# Pairing a Strand and Docking a Helix on a VOC Family Protein

## The target and its site

The target is a VOC family protein from Actinomycetes, possibly one domain of a longer chain. The VOC (vicinal oxygen chelate) superfamily includes metal-dependent enzymes such as glyoxalase I.

Target sequence: MTRGLHHIGYWVDNLDAAMAQASELLGVGPFTVLEHIDLGDFRFHGESSGDVSGDLNGDVPGEPATLEHTAAFAAWGPVLLELNVVHRIDPPELRAALGVAPGRVSHVAWTTDDLTAENAHMAAAGCPLLTTSVGGAVANWYGGGPLFGHPIEVHQPPEGVRRFWQSLFDAAP

The site combines an exposed strand, Phe31 to Leu34, with two helices, one carrying Asp16, Met19 and Ser23 and the other running from Glu159 to Ala171. Loops at Gly29–Pro30, Gly135–Gly136 and Pro158 complete it. It therefore offers backbone to pair with, greasy patches to cover and acidic side chains to answer.

The binder is a 73-residue minibinder.

Starting design: MLSLAEFERRLNEKGRELLRGRIDPHIDIEVDPDGDNYTIRFSADDGDDDDDDAFYALIAILVTFYRDYLDDR

Predicted complex (target, then binder):
């Protein structure tokens, strides 16, 4: 089964400038901006929680974490471009694990109908679980494993989020 | 033809109407022209987490209104 690229994200330090540069370079637009996203029940799994019986594939609860960010989306051909500016990130280890720095790819992403099955797939592929979130978009982030130098994000989108994604593609000229 | 400010107000009114009685999103919409493109920004006050999916569905509807507005300009 082929996992289709849904979107590719970048960390930026100035969102307005980045949108203008993307429009000039790629011809993308219009952009839709979601300001100050704060992910529901967001957990960081970058560290063993001390008990030896835990499983890194999401069986052990992660530590509460924060990734408050603003995201700008535009259709980029058959995929979405996402530009991200971070407002607050905690703990400091999460910033390092996500590789937050201006101009770097923040993640590549695909969607699934079964995030539990996808967790097993990612573990078998050597892509360790980094974060979980159960509010809103329902998404996990994983280490890029042997292939990527940046995280992978997998969404199990509810119906409203699916409509949101489609509206971004439909907004393109 | 609506001004951008009036369009923004109508989008916020439509948002409140669509979510009446569930959440009050307090959607702030800023439309910034940038050459041949426009940018729409959405922010919402703290809402109940169990209504997040309704918020995303609302955004989808409002993006459609924005596209229709651009087509009419």

Its second strand, Tyr38 to Phe42, pairs with the target strand, while its second helix, from Asp52 to Arg67, lies along the target's Glu159–Ala171 helix. Structures and binding changes alike were judged by a structure prediction model's view of the interface, not measured in the lab.

## The pairing strand and its approach

The first step was glutamate in place of Pro33, on the binder's first strand. Pro33 had no steady contact with the target. The replacement is predicted to diminish binding, so the starting design remained the best design so far. The model could no longer place the binder with confidence, and the contacts do not explain why.

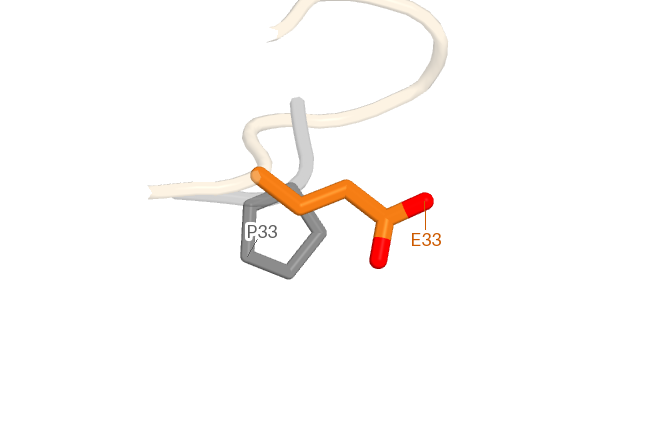
Glutamate (orange) in place of Pro33 (gray), laid onto the earlier pose, with no target residue (blue) close enough to be drawn. Throughout, dashed lines are the polar contacts of just the one model drawn; only those that persist from model to model count as bonds in the text.

The next step made three replacements in the pairing strand: alanine for Tyr38, isoleucine for Arg41 and tyrosine for Phe42. Tyr38 and Phe42 formed backbone hydrogen bonds with target Phe31, Val33 and Glu35, and Phe42 also covered Leu34. Arg41 made salt bridges to Asp16 and Glu35. Computed binding went down, and the trio was dropped. No reliable placement remained to compare. Isoleucine has no charge to offer the two target acids, which may have contributed, but the three effects cannot be separated.

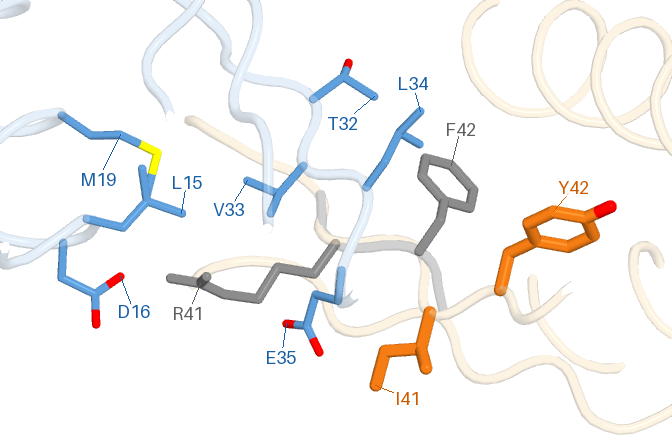
Isoleucine for Arg41 and tyrosine for Phe42, laid onto the earlier pose near target Asp16, Val33, Leu34 and Glu35.

## Where strand and helix meet

Valine then replaced Thr39, threonine replaced Ser43 and phenylalanine replaced Tyr56. Thr39 rested on target Met19 and Val33, Ser43 only grazed Glu35, and Tyr56, on the helix, filled a space among Leu34, Gly160, Val161 and Phe164. Together they are expected to reduce affinity, and the best design so far stood. The predicted placement became uncertain. Phenylalanine lacks tyrosine's hydroxyl, a possible factor, though this step cannot single it out.

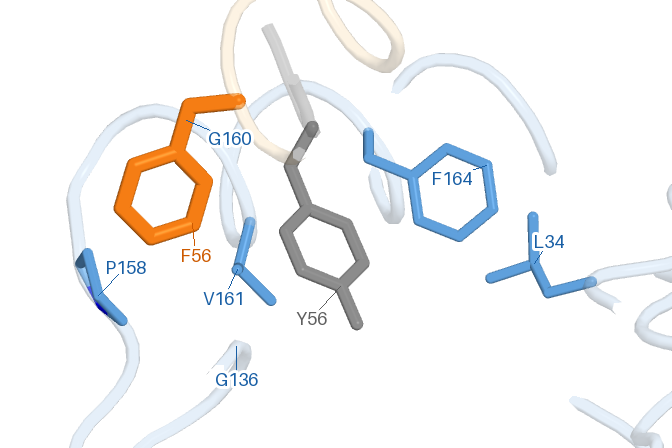
Phenylalanine in place of Tyr56, beside target Leu34, Gly160, Val161 and Phe164.

Another step kept phenylalanine for Tyr56 but put tyrosine in place of Thr39. Computed binding was essentially unchanged, so the pair was not carried forward. The binder sat differently: Tyr39 still met Met19 and Val33, but Phe56 now touched Val138, Pro158 and Val161. Both rings are large and mostly nonpolar, so they may simply have found another, equally acceptable fit.

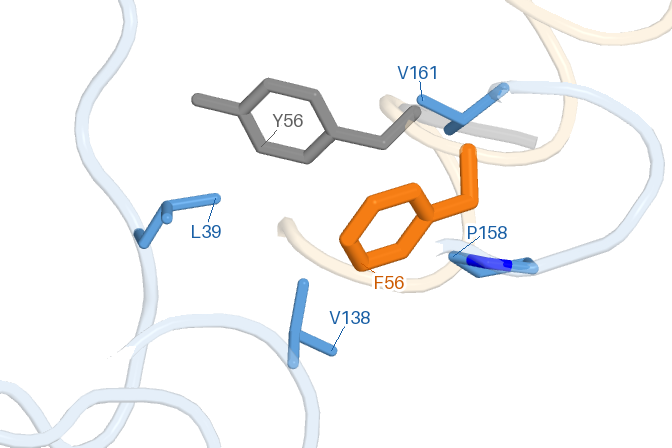
Phenylalanine in place of Tyr56 near target Val138, Pro158 and Val161, with the old binder laid onto the new pose.

## The start of the binder's helix

Leucine replaced Asp53, whose side chain hydrogen-bonded to the backbone of target Gly160 and Val161 and lay against Pro158. This single replacement is computed to be unfavorable, and Asp53 was kept. The placement lost its certainty. Leucine's side chain cannot form hydrogen bonds, which probably accounts for at least part of the loss.

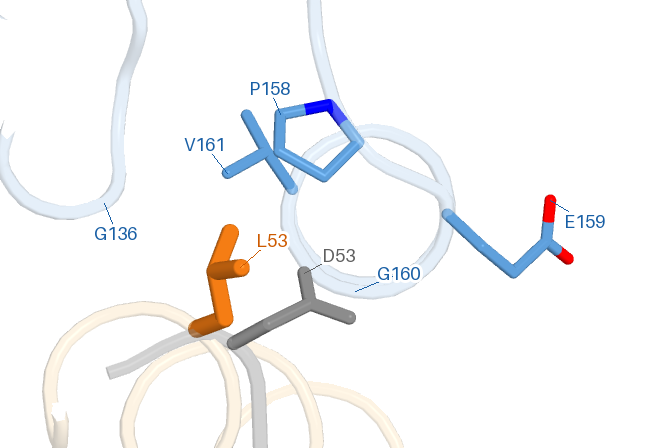
Leucine in place of Asp53, facing target Pro158, Gly160 and Val161.

One turn further on, asparagine replaced Ala57, which only grazed Gly160. The change is predicted to leave binding about level, and alanine stayed. Asn57 did gain a hydrogen bond to target Arg163. That bond may have been offset by the cost of burying a more polar side chain.

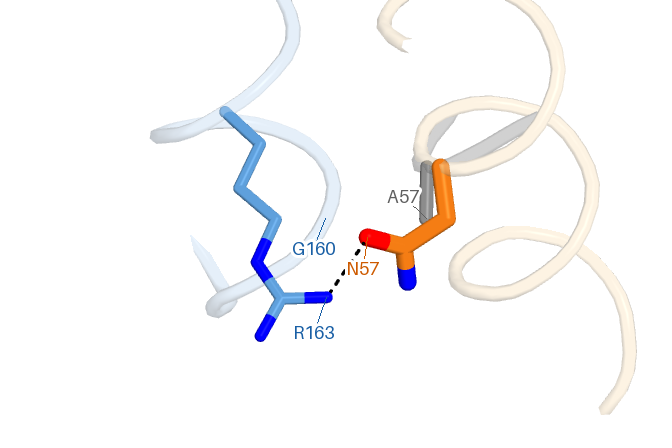
Asparagine in place of Ala57, near target Gly160 and Arg163.

## Charge and bulk across both elements

The following step combined histidine for Tyr38, glutamate for Arg41 and methionine for Tyr56. The old residues supplied, in turn, backbone pairing with Phe31, salt bridges to Asp16 and Glu35, and packing around Leu34 and Phe164. The combination is predicted to diminish binding and was set aside, with no trustworthy placement. Glutamate would bring negative charge towards two target acids, a likely source of repulsion, although the other two changes may also have mattered.

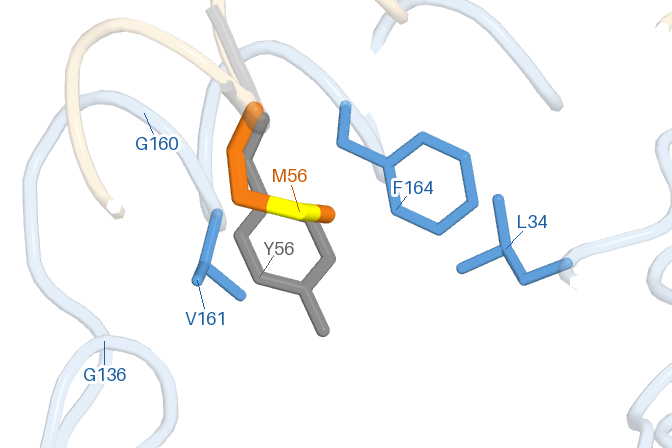
Methionine in place of Tyr56, among target Leu34, Gly160, Val161 and Phe164.

Next came alanine for Arg41, tyrosine for Phe42 and histidine for Ala60. Arg41 and Phe42 held the strand contacts already described, and Ala60 lay against target Arg163. Affinity is expected to be reduced, and the best design so far did not change. Again the model gave no dependable placement. Alanine, like isoleucine, cannot answer Asp16 and Glu35, but the blame cannot be assigned to it alone.

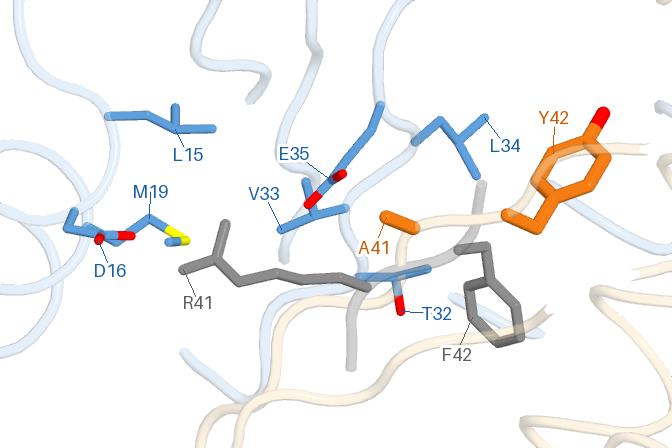
Alanine for Arg41 and tyrosine for Phe42, laid onto the earlier pose near target Asp16, Val33, Leu34 and Glu35.

Arginine then replaced Ile40, and leucine replaced Ala60. Ile40 paired through its backbone with Phe31 and Val33, and Ala60 touched Arg163. Computed binding fell, so neither was kept. The docking became unclear. Both new side chains are larger, and crowding is one plausible reason.

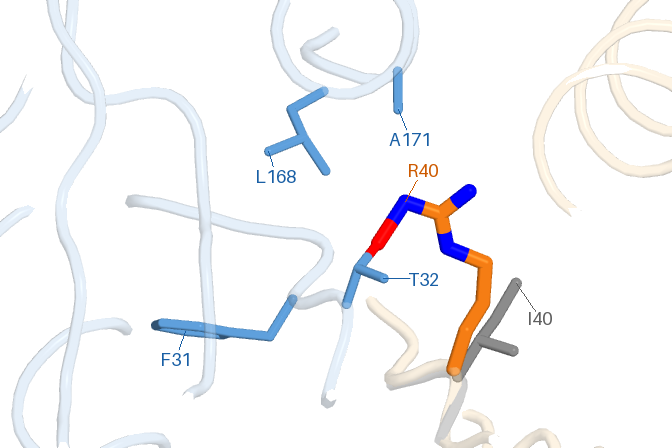
Arginine in place of Ile40, near target Phe31, Thr32, Leu168 and Ala171.

## The acidic loop and the middle of the helix

Three replacements came together: proline for Asp49, glycine for Ala60 and glutamate for Ile61. Only Ala60 had a steady contact, with Arg163. The set is predicted to boost binding and became the best design so far. Gly60 merely skimmed Phe164 and Ser167, while Pro49 and Glu61 touched nothing on the target. The contacts do not explain the gain, and it cannot be credited to any one of the three.

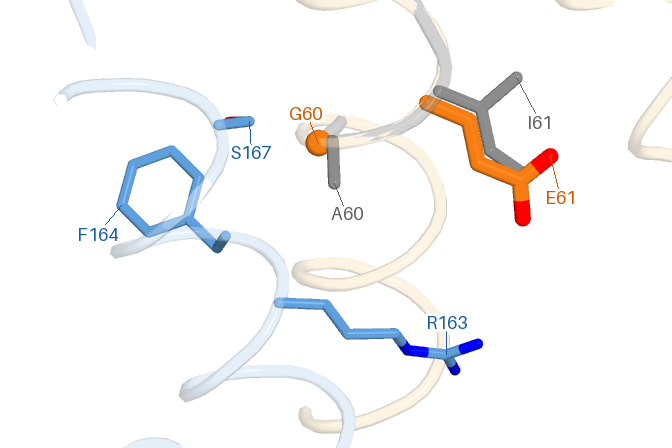
Glycine for Ala60 and glutamate for Ile61, near target Arg163, Phe164 and Ser167.

On this new background, glutamine replaced Val63, which packed against target Ser167. The replacement is computed to be unfavorable, and valine was retained. Yet Gln63 hydrogen-bonded to both Thr32 and Ser167. Perhaps those bonds did not repay the loss of a compact, nonpolar side chain.

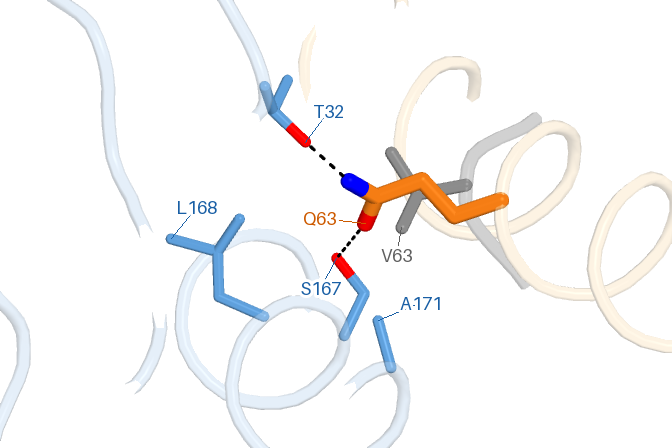
Glutamine in place of Val63, near target Thr32, Ser167 and Leu168.

Valine then replaced Asp46, a loop residue without a steady target contact. Computed binding went up, and the change was carried forward. Val46 touched nothing either, and Arg41 even lost its contact and salt bridge with Glu35. The contacts leave the gain unexplained; removing one negative charge from a very acidic loop may have helped.

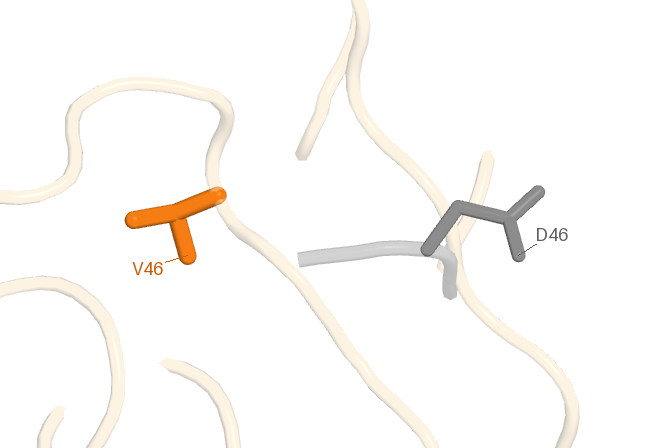
Valine in place of Asp46, with the old binder laid onto the new pose and no target residue close enough to be drawn.

## Fine fitting at the helix start and the strand

Glutamate replaced both Asp52 and Asp53, and valine replaced Ile59. Asp52 lay against Gly136, Asp53 bonded to the backbone of Gly160 and Val161, and Ile59 covered Leu34 and Phe164. The trio is expected to reduce affinity and was rejected. Glu52 gained a hydrogen bond to the backbone of Gly136, and Arg41 regained Glu35, but Glu53 kept only the Gly160 bond and Asn37 lost Pro30. Glutamate's extra length may suit this tight spot less well, though valine's effect is not separable.

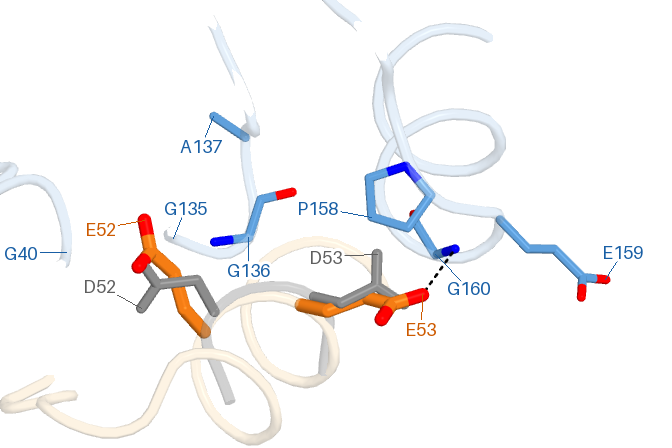
Glutamate in place of Asp52 and Asp53, near target Gly135, Gly136, Pro158 and Gly160.

Valine for Thr39 and threonine for Ser43 returned, this time with Tyr56 intact. Thr39 touched Met19, and Ser43 grazed Glu35. The pair is predicted to enhance binding and became the best design so far. Val39 met both Met19 and Phe31, while Thr43 still only grazed Glu35. Elsewhere, Asp34 bonded to Ser23, Asn37 to the backbone of Gly29, and Tyr38 paired with Phe31 through its backbone. Valine's nonpolar surface plausibly suits Met19 and Phe31, but the two replacements were not tested apart.

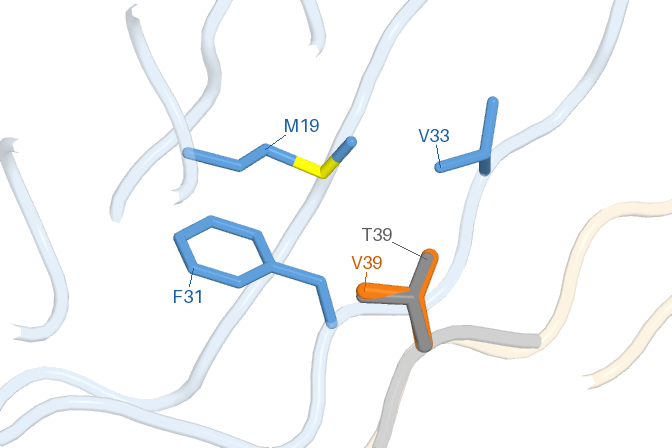
Valine in place of Thr39, near target Met19, Phe31 and Val33.

Serine then replaced Asp52, which packed against Gly136. Computed binding dropped sharply, and aspartate was kept. Ser52 actually formed a hydrogen bond to the backbone of Gly136, so the contacts do not explain so large a fall. The lost negative charge is one possible cause.

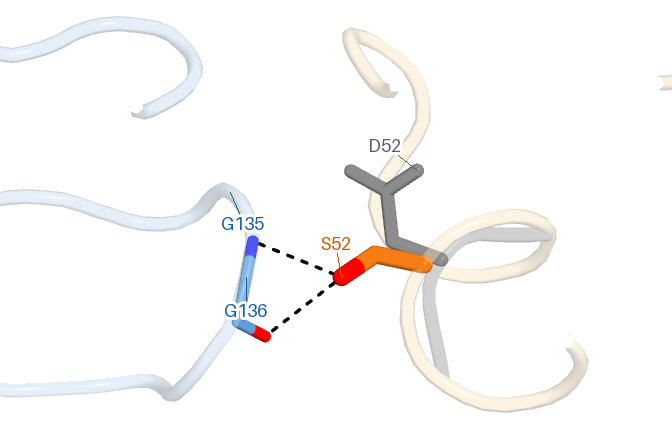
Serine in place of Asp52, beside target Gly135 and Gly136.

The overall best was therefore the design with Val39 and Thr43, built on the earlier gains at positions 46, 49, 60 and 61. Its predicted binding is far better than that of the starting design.

Final design: MLSLAEFERRLNEKGRELLRGRIDPHIDIEVDPDGDNYVIRFTADVGDPDDDDAFYALIGELVTFYRDYLDDR

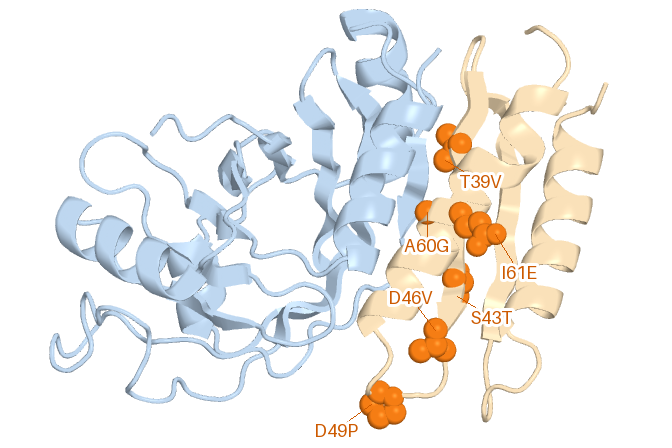
The whole final complex, with the target pale blue, the binder pale orange and the side chains that differ from the start shown as orange spheres.

## What this target wants from a binder

The predictions favor a strand that pairs, backbone to backbone, with target Phe31, Val33 and Glu35. On it, position 39 seems to want a compact nonpolar side chain over Met19 and Phe31; valine appeared in a gain, but also in an earlier loss alongside phenylalanine at 56. Position 41 is best left as arginine facing Asp16: isoleucine, alanine and glutamate all appeared in losing combinations, though never alone. Its link to Glu35 seems less essential, since the final design lacks it.

On the helix, aspartate is favored at 52 and 53. Serine at 52 and leucine at 53 each did harm alone, and glutamate at both lost in company. Tyrosine remains the safest choice at 56, against Leu34, Val161 and Phe164, while valine at 63 was favored over glutamine. Position 60 seems to prefer something small: glycine came with a gain, histidine and leucine with losses, all in combinations.

Residues away from the interface matter too. Pro33 is better kept, and valine at 46 helped without touching the target. Above all, the predictions warn against judging a replacement by its new hydrogen bonds: those gained at 52, 57 and 63 brought no predicted improvement.